An arginine in a surface loop, flanked by prolines and leucines, marks this site on the iron-sulfur cluster-binding subunit of a bacterial cytochrome b/b6 complex. The binder is an antibody Fv, numbered sequentially along each chain. All structures and outcomes here are computed, and none is measured.

Target sequence: MQASTRRTFLGYCLGAIALAGGAAATYPVFRYLAPQGESNSGSKVTFPETEIPPDGAKFFDFHGTTGVVVKTRAGGLMALSAVCTHLGCIVQWEKEKQDFLCPCHGGRFSADGSVLSGPPPKPLARLPLAVENGIVTIG

Starting design: VH: EVQLQQSGPELVKPGASVKMSCKASGYTFTDSQMHWNKQSHGKSLEWIGYIYPKLGLTGYNHKFKGKATLTVDKSSSTAYMDVRTLTSEDSAVYYCGRYYYTGIDYWGQGTTLTVSS VL: DVLMTQTPLSLPVSLGDQASISCRSSQTLQLSDDMNLLEWYLQKPGQSPKLLIYKASNRFSGVPDRFSGSGSGTDFTLKISRVEAEDLGVYYCFQDLQLPLTFGGGTKLEIK

This is the structural model for those sequences.
Amino acid sequence: MQASTRRTFLGYCLGAIALAGGAAATYPVFRYLAPQGESNSGSKVTFPETEIPPDGAKFFDFHGTTGVVVKTRAGGLMALSAVCTHLGCIVQWEKEKQDFLCPCHGGRFSADGSVLSGPPPKPLARLPLAVENGIVTIG
Amino acid sequence: EVQLQQSGPELVKPGASVKMSCKASGYTFTDSQMHWNKQSHGKSLEWIGYIYPKLGLTGYNHKFKGKATLTVDKSSSTAYMDVRTLTSEDSAVYYCGRYYYTGIDYWGQGTTLTVSS
Amino acid sequence: DVLMTQTPLSLPVSLGDQASISCRSSQTLQLSDDMNLLEWYLQKPGQSPKLLIYKASNRFSGVPDRFSGSGSGTDFTLKISRVEAEDLGVYYCFQDLQLPLTFGGGTKLEIK
């Protein structure tokens, strides 16, 4: 029946809105509960290396923008701006390909932020990091 | 074309400070990091630190923390390095360099600093 | 800090010879499969350094194809297939995987 198909479609739409709303609601809570305060251009972001999932990514807020630190399958660490250089969507880490995907228009970036394919005009900005005594520092 | 024009040679006394400049042209200044390197006479290069104008980020080699301070003036596309409490060990050529994903792809001509009593 | 060790410190050659320069890091420079954040720079006498090779094996724009880089992990090599007079100077390896960024001690390529 077309009516039941319409109800399924509305379910998808409401589900998508709920997910977006849930993310919008939980994001400020994580920022507020973060152990370090926000700061100006001279401040650092620090966290234990153990907070980075193996073969995975940790996202963080930095000066009103979003950064990402990845631990690759090879064990390498890299911190980048998470903001896609095409139209500003947040990239995601793709374990199987060991690269970043921009979900909005299919742009791809290597683990170091270099453009691999798609519309992005320039690489993701690198955020040089240091690891000392198991603590990652950016800034 | 990308150009980095550094300020002229400096002859200063121990205990003083010096502020040297690196004026960038030929690219969007805020899109790239500026890195600073030291080369003492007859020695290898040492990385001092970087500044990323777009986000206001800095990072320093621990050997230069408290010794060097990196700043920028976005309106003039100019990076600055202030070196304080000078000793003879600070005598070197100092290079600015643009870092753009492939490495430090363009270097300034160097600023020679001589600290002499 | 990542220690970068270059050998040899001095490499005397005749023009037309092949040259080979080694760089070893105290920690892996591998970021991901087939990606190592190691660069090579050449500083000619009286000049600023110039980028030659990035990501261990990629020639920077304008670098002649007689220059080639290889290696992974902790061991890297720069080769020059036929040395020319313009190739003389000091070669530095450099890691940009983590802070502090570090250079090797340099290898001076000079005429016998």
């Amino acid at each position: 029946m077309q009516a039941s198909t319409r109800r399924t479609f509305l379910g998808y739409c409401l589900g998508a809105i709920a997910l977006a709303g849930g993310a919008a609601a939980t994001y400020p809570v994580f920022r507020y509960l973060a152990p370090q305060g926000e700061s100006n251009s001279g401040s650092k972001v620090t966290f234990p290396e153990t907070e980075i999932p193996p073969d995975g990514a940790k996202f963080f807020d930095f000066h009103g923008t979003t950064g990402v630190v990845v631990k690759t399958r090879a064990g390498g660490l890299m911190a980048l701006s998470a903001v896609c250089t095409h139209l500003g969507c947040i990239v995601q880490w793709e374990k199987e390909k060991q690269d970043f995907l921009c979900p909005c228009h299919g742009g791809r970036f290597s683990a170091d932020g270099s453009v691999l394919s798609g519309p992005p005009p320039k690489p993701l900005a690198r955020l040089p990091l240091a690891v000392e005594n198991g603590i990652v520092t950016i800034g | 074309e990308v150009q980095l024009q550094q300020s002229g040679p400096e002859l200063v006394k121990p205990g003083a400070s010096v502020k040297m400049s690196c004026k960038a042209s030929g690219y969007t200044f805020t899109d790239s990091q500026m890195h600073w390197n030291k080369q003492s006479h007859g020695k290898s290069l040492e990385w001092i630190g970087y500044i990323y104008p777009k986000l206001g980020l800095t990072g320093y080699n621990h050997k230069f923390k408290g010794k060097a301070t990196l700043t920028v003036d976005k309106s003039s596309s100019t990076a600055y390095m202030d070196v304080r409490t000078l000793t003879s060990e600070d005598s070197a050529v100092y290079y600015c360099g643009r870092y753009y994903y492939t490495g430090i792809d363009y270097w300034g001509q160097g600023t020679t600093l001589t600290v002499s009593s | 800090d990542v220690l970068m060790t270059q050998t040899p410190l001095s490499l005397p050659v005749s023009l037309g010879d092949q040259a080979s320069i080694s760089c070893r890091s105290s920690q892996t420079l591998q970021l991901s499969d087939d990606m190592n954040l190691l660069e090579w720079y050449l500083q000619k006498p009286g000049q600023s350094p110039k980028l030659l090779i990035y990501k261990a094996s990629n020639r920077f724009s304008g670098v002649p194809d007689r220059f080639s880089g290889s290696g992974s992990g902790t061991d890297f090599t720069l080769k020059i297939s036929r040395v020319e007079a313009e190739d003389l100077g000091v070669y530095y390896c450099f890691q940009d995987l983590q802070l502090p960024l570090t250079f090797g001690g340099g290898t001076k390529l000079e005429i016998k």

In the starting model that arginine, Arg126, hydrogen-bonds to heavy-chain Tyr99 and forms a salt bridge with light-chain Asp96. Residues without a heavy-chain or light-chain label belong to the target, and each mutant is built on and compared with the best design so far.

The mutant with heavy-chain S32D and L57I comes out ahead in the prediction, and both edits are kept. In CDR-H2, isoleucine rests against Phe62 and His63 just as leucine does, while heavy-chain position 32 has no steady contact before or after. Light-chain Leu99 loses touch with Ala130. These contacts do not explain the gain or show which edit supplies it.

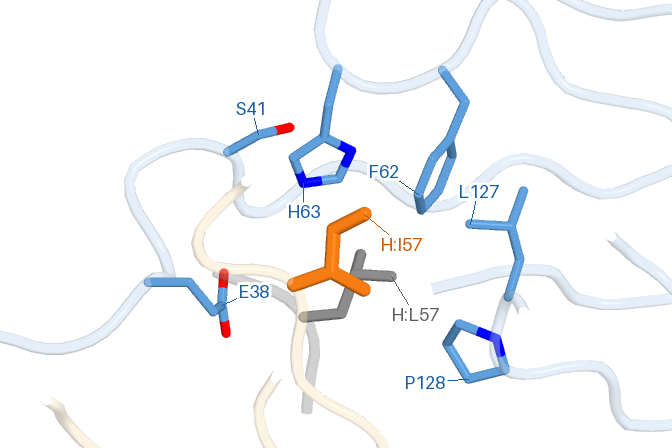
Heavy-chain L57I, with the old side chain gray, the new one orange, and target residues including Phe62 and His63 blue. In every panel, a dashed line is a polar contact in that particular model; a bond that most other predictions lack is treated as absent in the text.

Heavy-chain Y50F with light-chain K55Y is computed to be strongly unfavorable. The model cannot place this mutant reliably, so its contacts are unknown. One edit removes the hydroxyl from a ring lying against Pro128. The other replaces a lysine that pairs with Asp112 and hydrogen-bonds to Ser114. Either loss could matter.

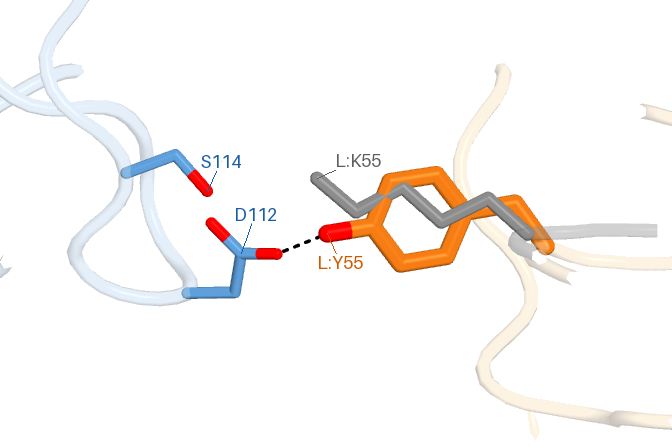
Light-chain K55Y with target Asp112 and Ser114.

Combining heavy-chain D31W and light-chain S32V makes the design much less likely to bind, by the model. Tryptophan touches Lys122 and reaches Thr85, but cannot reproduce the aspartate's salt bridge to that lysine. Valine settles against Thr72 and Ala111, which serine only grazes. The lost charge pair is a plausible cause, though the valine may also be to blame.

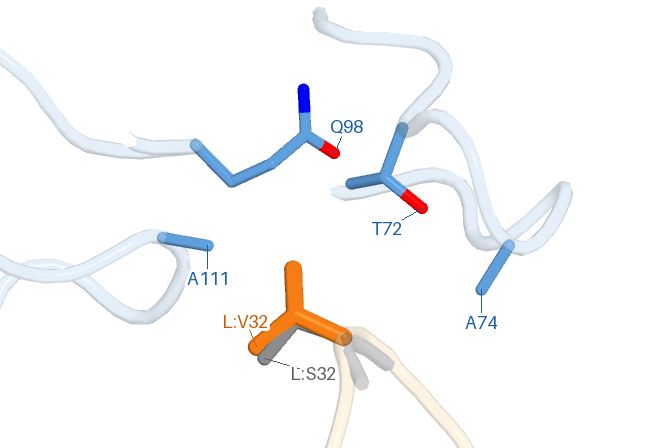
Light-chain S32V with target Thr72, Ala74 and Ala111.

For heavy-chain D31I alone, the predicted effect is negative. Isoleucine in this CDR-H1 position still lies against Lys122, but the salt bridge is gone. This suggests that the lysine is better served by an opposite charge than by nonpolar contact alone.

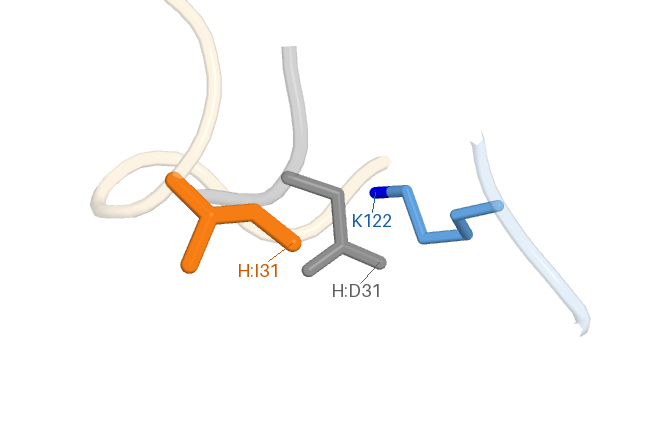
Heavy-chain D31I with target Lys122.

Heavy-chain L55F is computed to be favorable and joins the best design so far. Leucine at this CDR-H2 position only brushes Thr65, whereas phenylalanine lies against Phe62 and Leu127. Its broad ring probably covers a hydrophobic patch that the leucine leaves exposed.

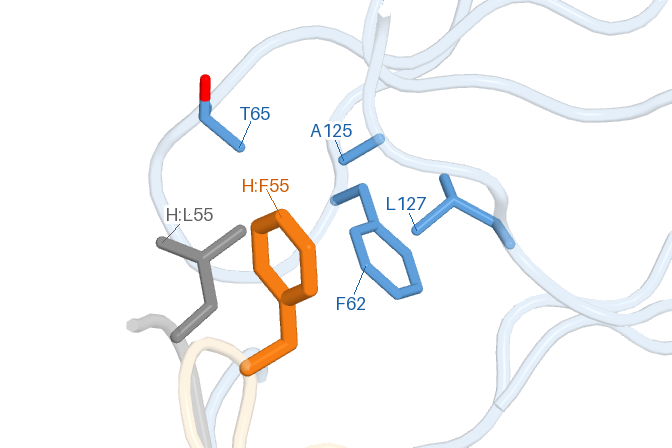
Heavy-chain L55F with target Phe62, Thr65 and Leu127.

Heavy-chain Y52Q and Y99W together fall far behind in the prediction, and no dependable bound structure emerges. Beforehand, heavy-chain Tyr52 only skims Ala125, Arg126 and Leu127, while heavy-chain Tyr99 in CDR-H3 both presses on Arg126 and hydrogen-bonds to it. Tryptophan is bulkier and lacks the hydroxyl, so it may disturb that arrangement, but its effect cannot be separated from the glutamine's.

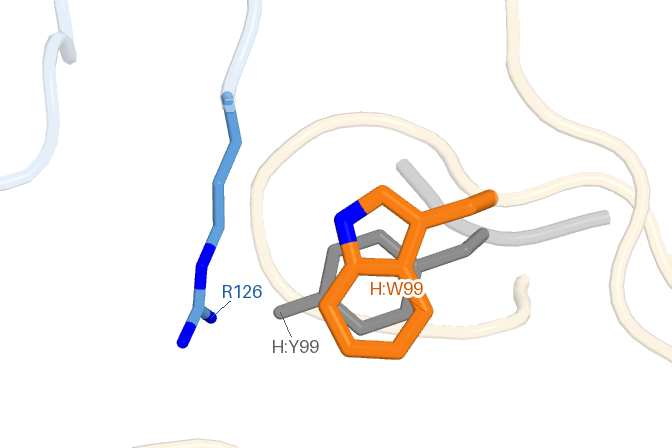
Heavy-chain Y99W with target Arg126.

The predicted effect of heavy-chain Y99F with light-chain K55E is strongly negative. Phenylalanine stays against Arg126 but gives up the hydrogen bond. In CDR-L2, glutamate loses the lysine's bonds to Asp112 and Ser114 and puts a negative charge beside the aspartate. Among other shifts, light-chain Leu97 loses a backbone hydrogen bond to Arg126. Repulsion and lost polar bonds are both reasonable explanations.

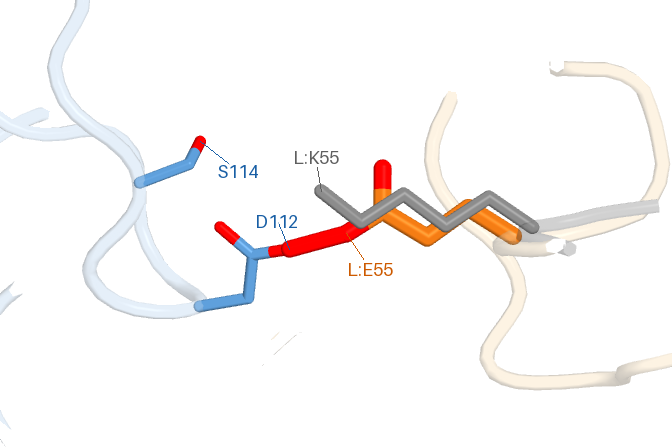
Light-chain K55E with target Asp112 and Ser114.

With heavy-chain F55V, the design is less likely to bind, by the model. Valine leaves Phe62 and Leu127 and makes only glancing contact with His63 and Thr65, apparently too short to reach the patch. Heavy-chain Tyr52 now meets Ala125 and Leu127, while heavy-chain Lys65 in the framework comes near the like charge of Lys44.

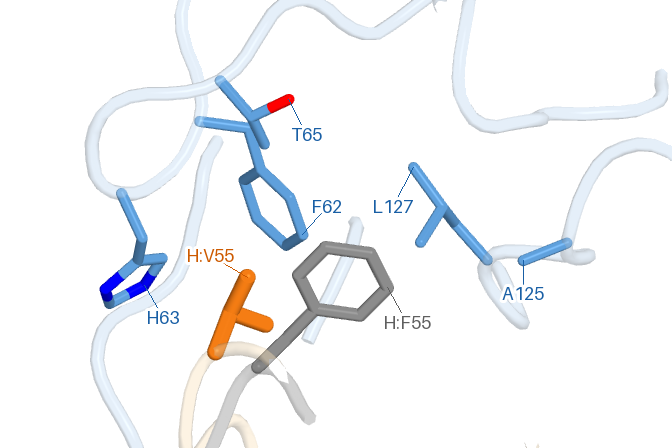
Heavy-chain F55V with target Phe62, His63, Thr65 and Leu127.

Heavy-chain F55I plus light-chain L99M comes out about level in the prediction, and neither edit is kept. Isoleucine holds on to Phe62 and trades Leu127 for His63, while heavy-chain Tyr52 takes up Leu127. In CDR-L3, methionine preserves the leucine's contacts with Pro128, Leu129 and Ala130, including the main-chain hydrogen bond with Leu129. Backbone bonds to Arg126 also rearrange. Both hydrophobic replacements seem tolerated, though opposing effects could cancel.

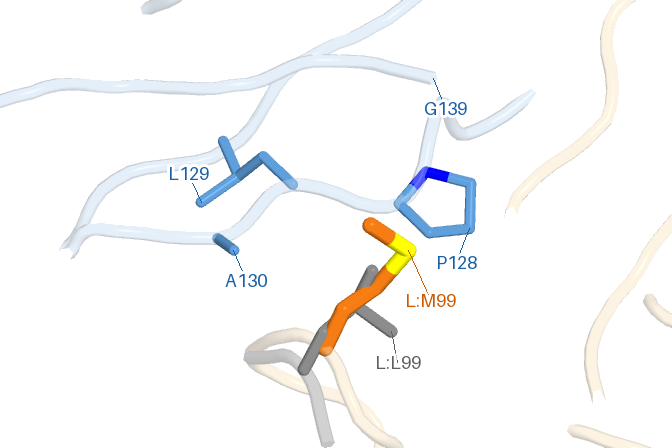
Light-chain L99M with target Pro128, Leu129 and Ala130.

Light-chain L31T and K55S give a mutant that is far less likely to bind, by the model, and its position on the target is uncertain. Light-chain Leu31 in CDR-L1 normally nestles among Gly76, Leu77, Met78, Ala111 and Asp112, with a backbone hydrogen bond to Thr72. The smaller, more polar threonine probably fills that space poorly, and serine cannot supply the lysine's salt bridge to Asp112. Their separate costs are unknown.

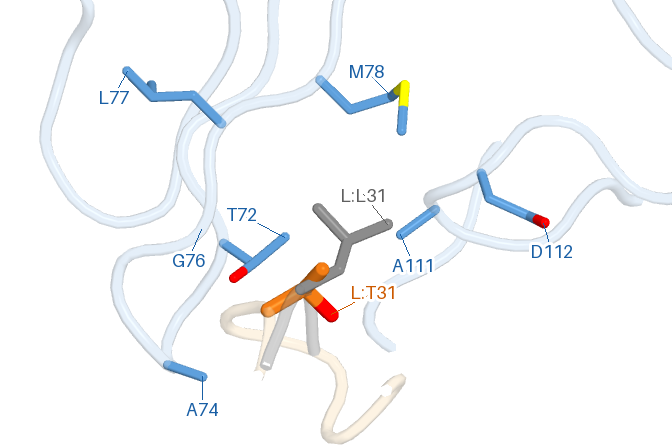
Light-chain L31T, laid onto the earlier design's pose, with target Gly76, Leu77, Met78, Ala111 and Asp112.

Heavy-chain Y50W is computed to be highly unfavorable. Tryptophan contacts Pro128 as tyrosine does, but heavy-chain Gln33 comes away from that proline and heavy-chain Phe55 from Leu127. The larger ring may keep its own contact by displacing its neighbors.

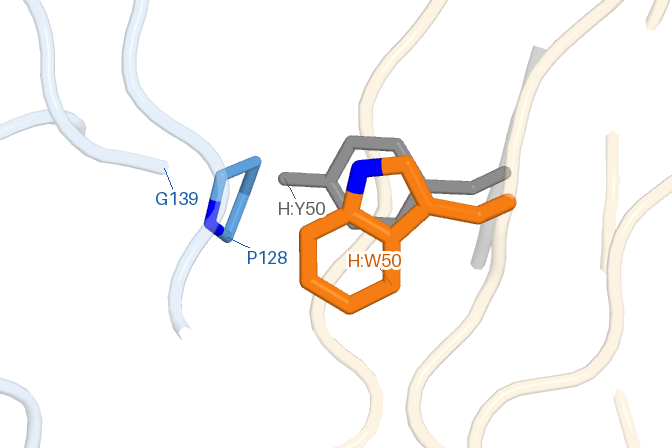
Heavy-chain Y50W with target Pro128 and Gly139.

The mutant carrying heavy-chain F55W and Y101K comes out far behind in the prediction. Tryptophan still covers Phe62 and Leu127, and lysine in CDR-H3 still meets Pro123, so the contacts do not explain the drop. Excess bulk at the first position or the loss of a ring against proline at the second are possibilities.

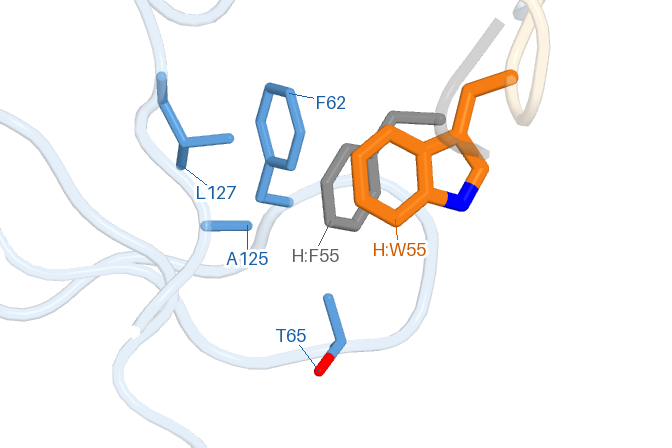
Heavy-chain F55W with target Phe62 and Leu127.

Light-chain L99V is computed to be roughly neutral and is not carried forward. Valine retains Pro128, Leu129 and Ala130, along with the main-chain hydrogen bond. Heavy-chain Phe55 meanwhile exchanges Phe62 and Leu127 for Thr65, and heavy-chain Tyr52 gains Ala125 and Leu127. The exact partners of that phenylalanine therefore seem to be only part of its value.

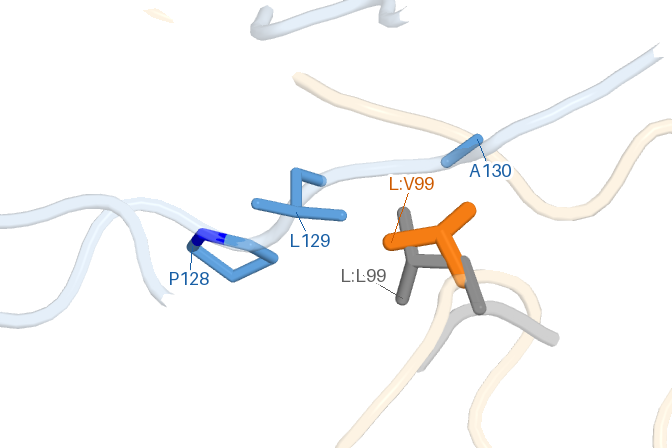
Light-chain L99V with target Pro128, Leu129 and Ala130.

Light-chain L99F has a large negative predicted effect. The ring keeps Pro128, Leu129 and the main-chain bond but loses Ala130. Elsewhere, light-chain Gln30 leaves Ala74 and heavy-chain Phe55 leaves Leu127. Since valine and methionine appear acceptable here, a rigid aromatic ring is probably the wrong shape beside this strand.

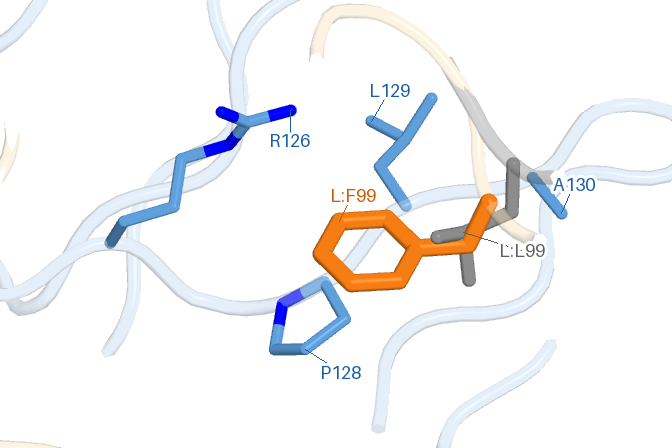
Light-chain L99F with target Arg126, Pro128, Leu129 and Ala130.

Heavy-chain K54F with light-chain L97I is more likely to bind, by the model, and both edits are kept. Heavy-chain position 54 has no steady target contact in either form, and light-chain position 97 keeps its backbone hydrogen bond to Arg126. The new contacts lie elsewhere: heavy-chain Phe55 adds Thr65, heavy-chain Tyr101 adds Ser114, and light-chain Gln98 hydrogen-bonds to the backbone of Val131. The gain may come from small shifts in the loops, and neither edit can be credited alone.

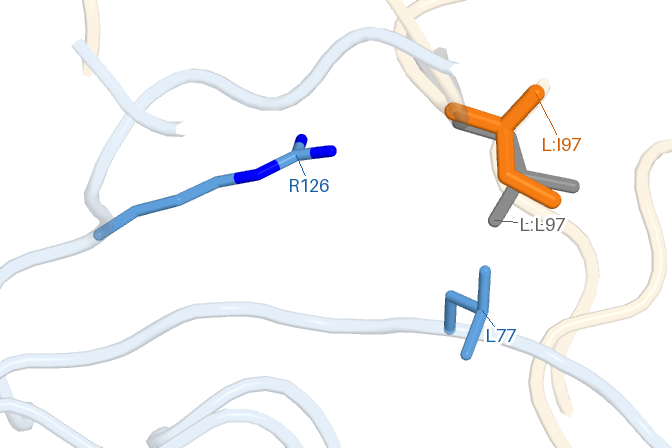
Light-chain L97I with target Leu77 and Arg126.

This mutant is the overall best and comes out far ahead of the start in the prediction, with a confidently modelled interface. It carries heavy-chain S32D, K54F, L55F and L57I, and light-chain L97I.

Final design: VH: EVQLQQSGPELVKPGASVKMSCKASGYTFTDDQMHWNKQSHGKSLEWIGYIYPFFGITGYNHKFKGKATLTVDKSSSTAYMDVRTLTSEDSAVYYCGRYYYTGIDYWGQGTTLTVSS VL: DVLMTQTPLSLPVSLGDQASISCRSSQTLQLSDDMNLLEWYLQKPGQSPKLLIYKASNRFSGVPDRFSGSGSGTDFTLKISRVEAEDLGVYYCFQDIQLPLTFGGGTKLEIK

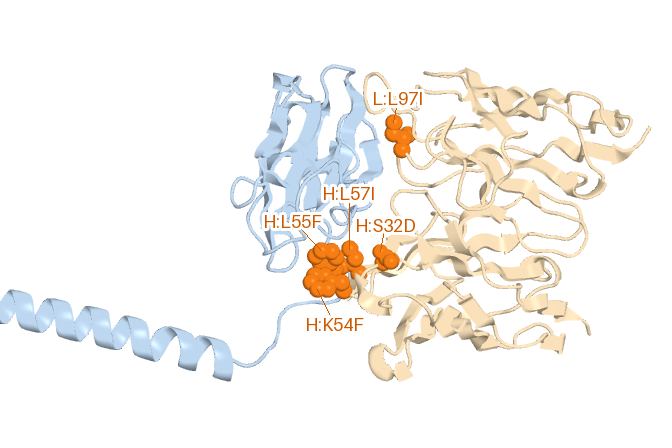
The final complex, with the target pale blue, the binder pale orange, and side chains that differ from the start as orange spheres.

The predictions favor a binder that surrounds Arg126 with polar partners: tyrosine at heavy-chain 99, aspartate at light-chain 96, a backbone bond at light-chain 97, and heavy-chain Gln33 bonding to the arginine's main chain. They also favor opposite charges nearby, with aspartate at heavy-chain 31 for Lys122 and lysine at light-chain 55 for Asp112. The evidence for heavy-chain Tyr99 and light-chain Lys55 comes only from paired edits, and heavy-chain Gln33 and light-chain Asp96 are never varied.

On the hydrophobic surfaces, the predictions favor a close match in size. Phenylalanine suits heavy-chain 55 near Phe62 and Leu127, with isoleucine a possible alternative. Tyrosine suits heavy-chain 50 over Pro128, and a nonaromatic hydrophobic residue suits light-chain 99 beside Leu129. Light-chain Leu31 and heavy-chain Tyr101 look worth keeping, again on paired evidence. By the model, the things to avoid are removing the salt bridges, placing an acid beside Asp112, shrinking heavy-chain 55 to valine, and introducing tryptophan at heavy-chain 50 or phenylalanine at light-chain 99.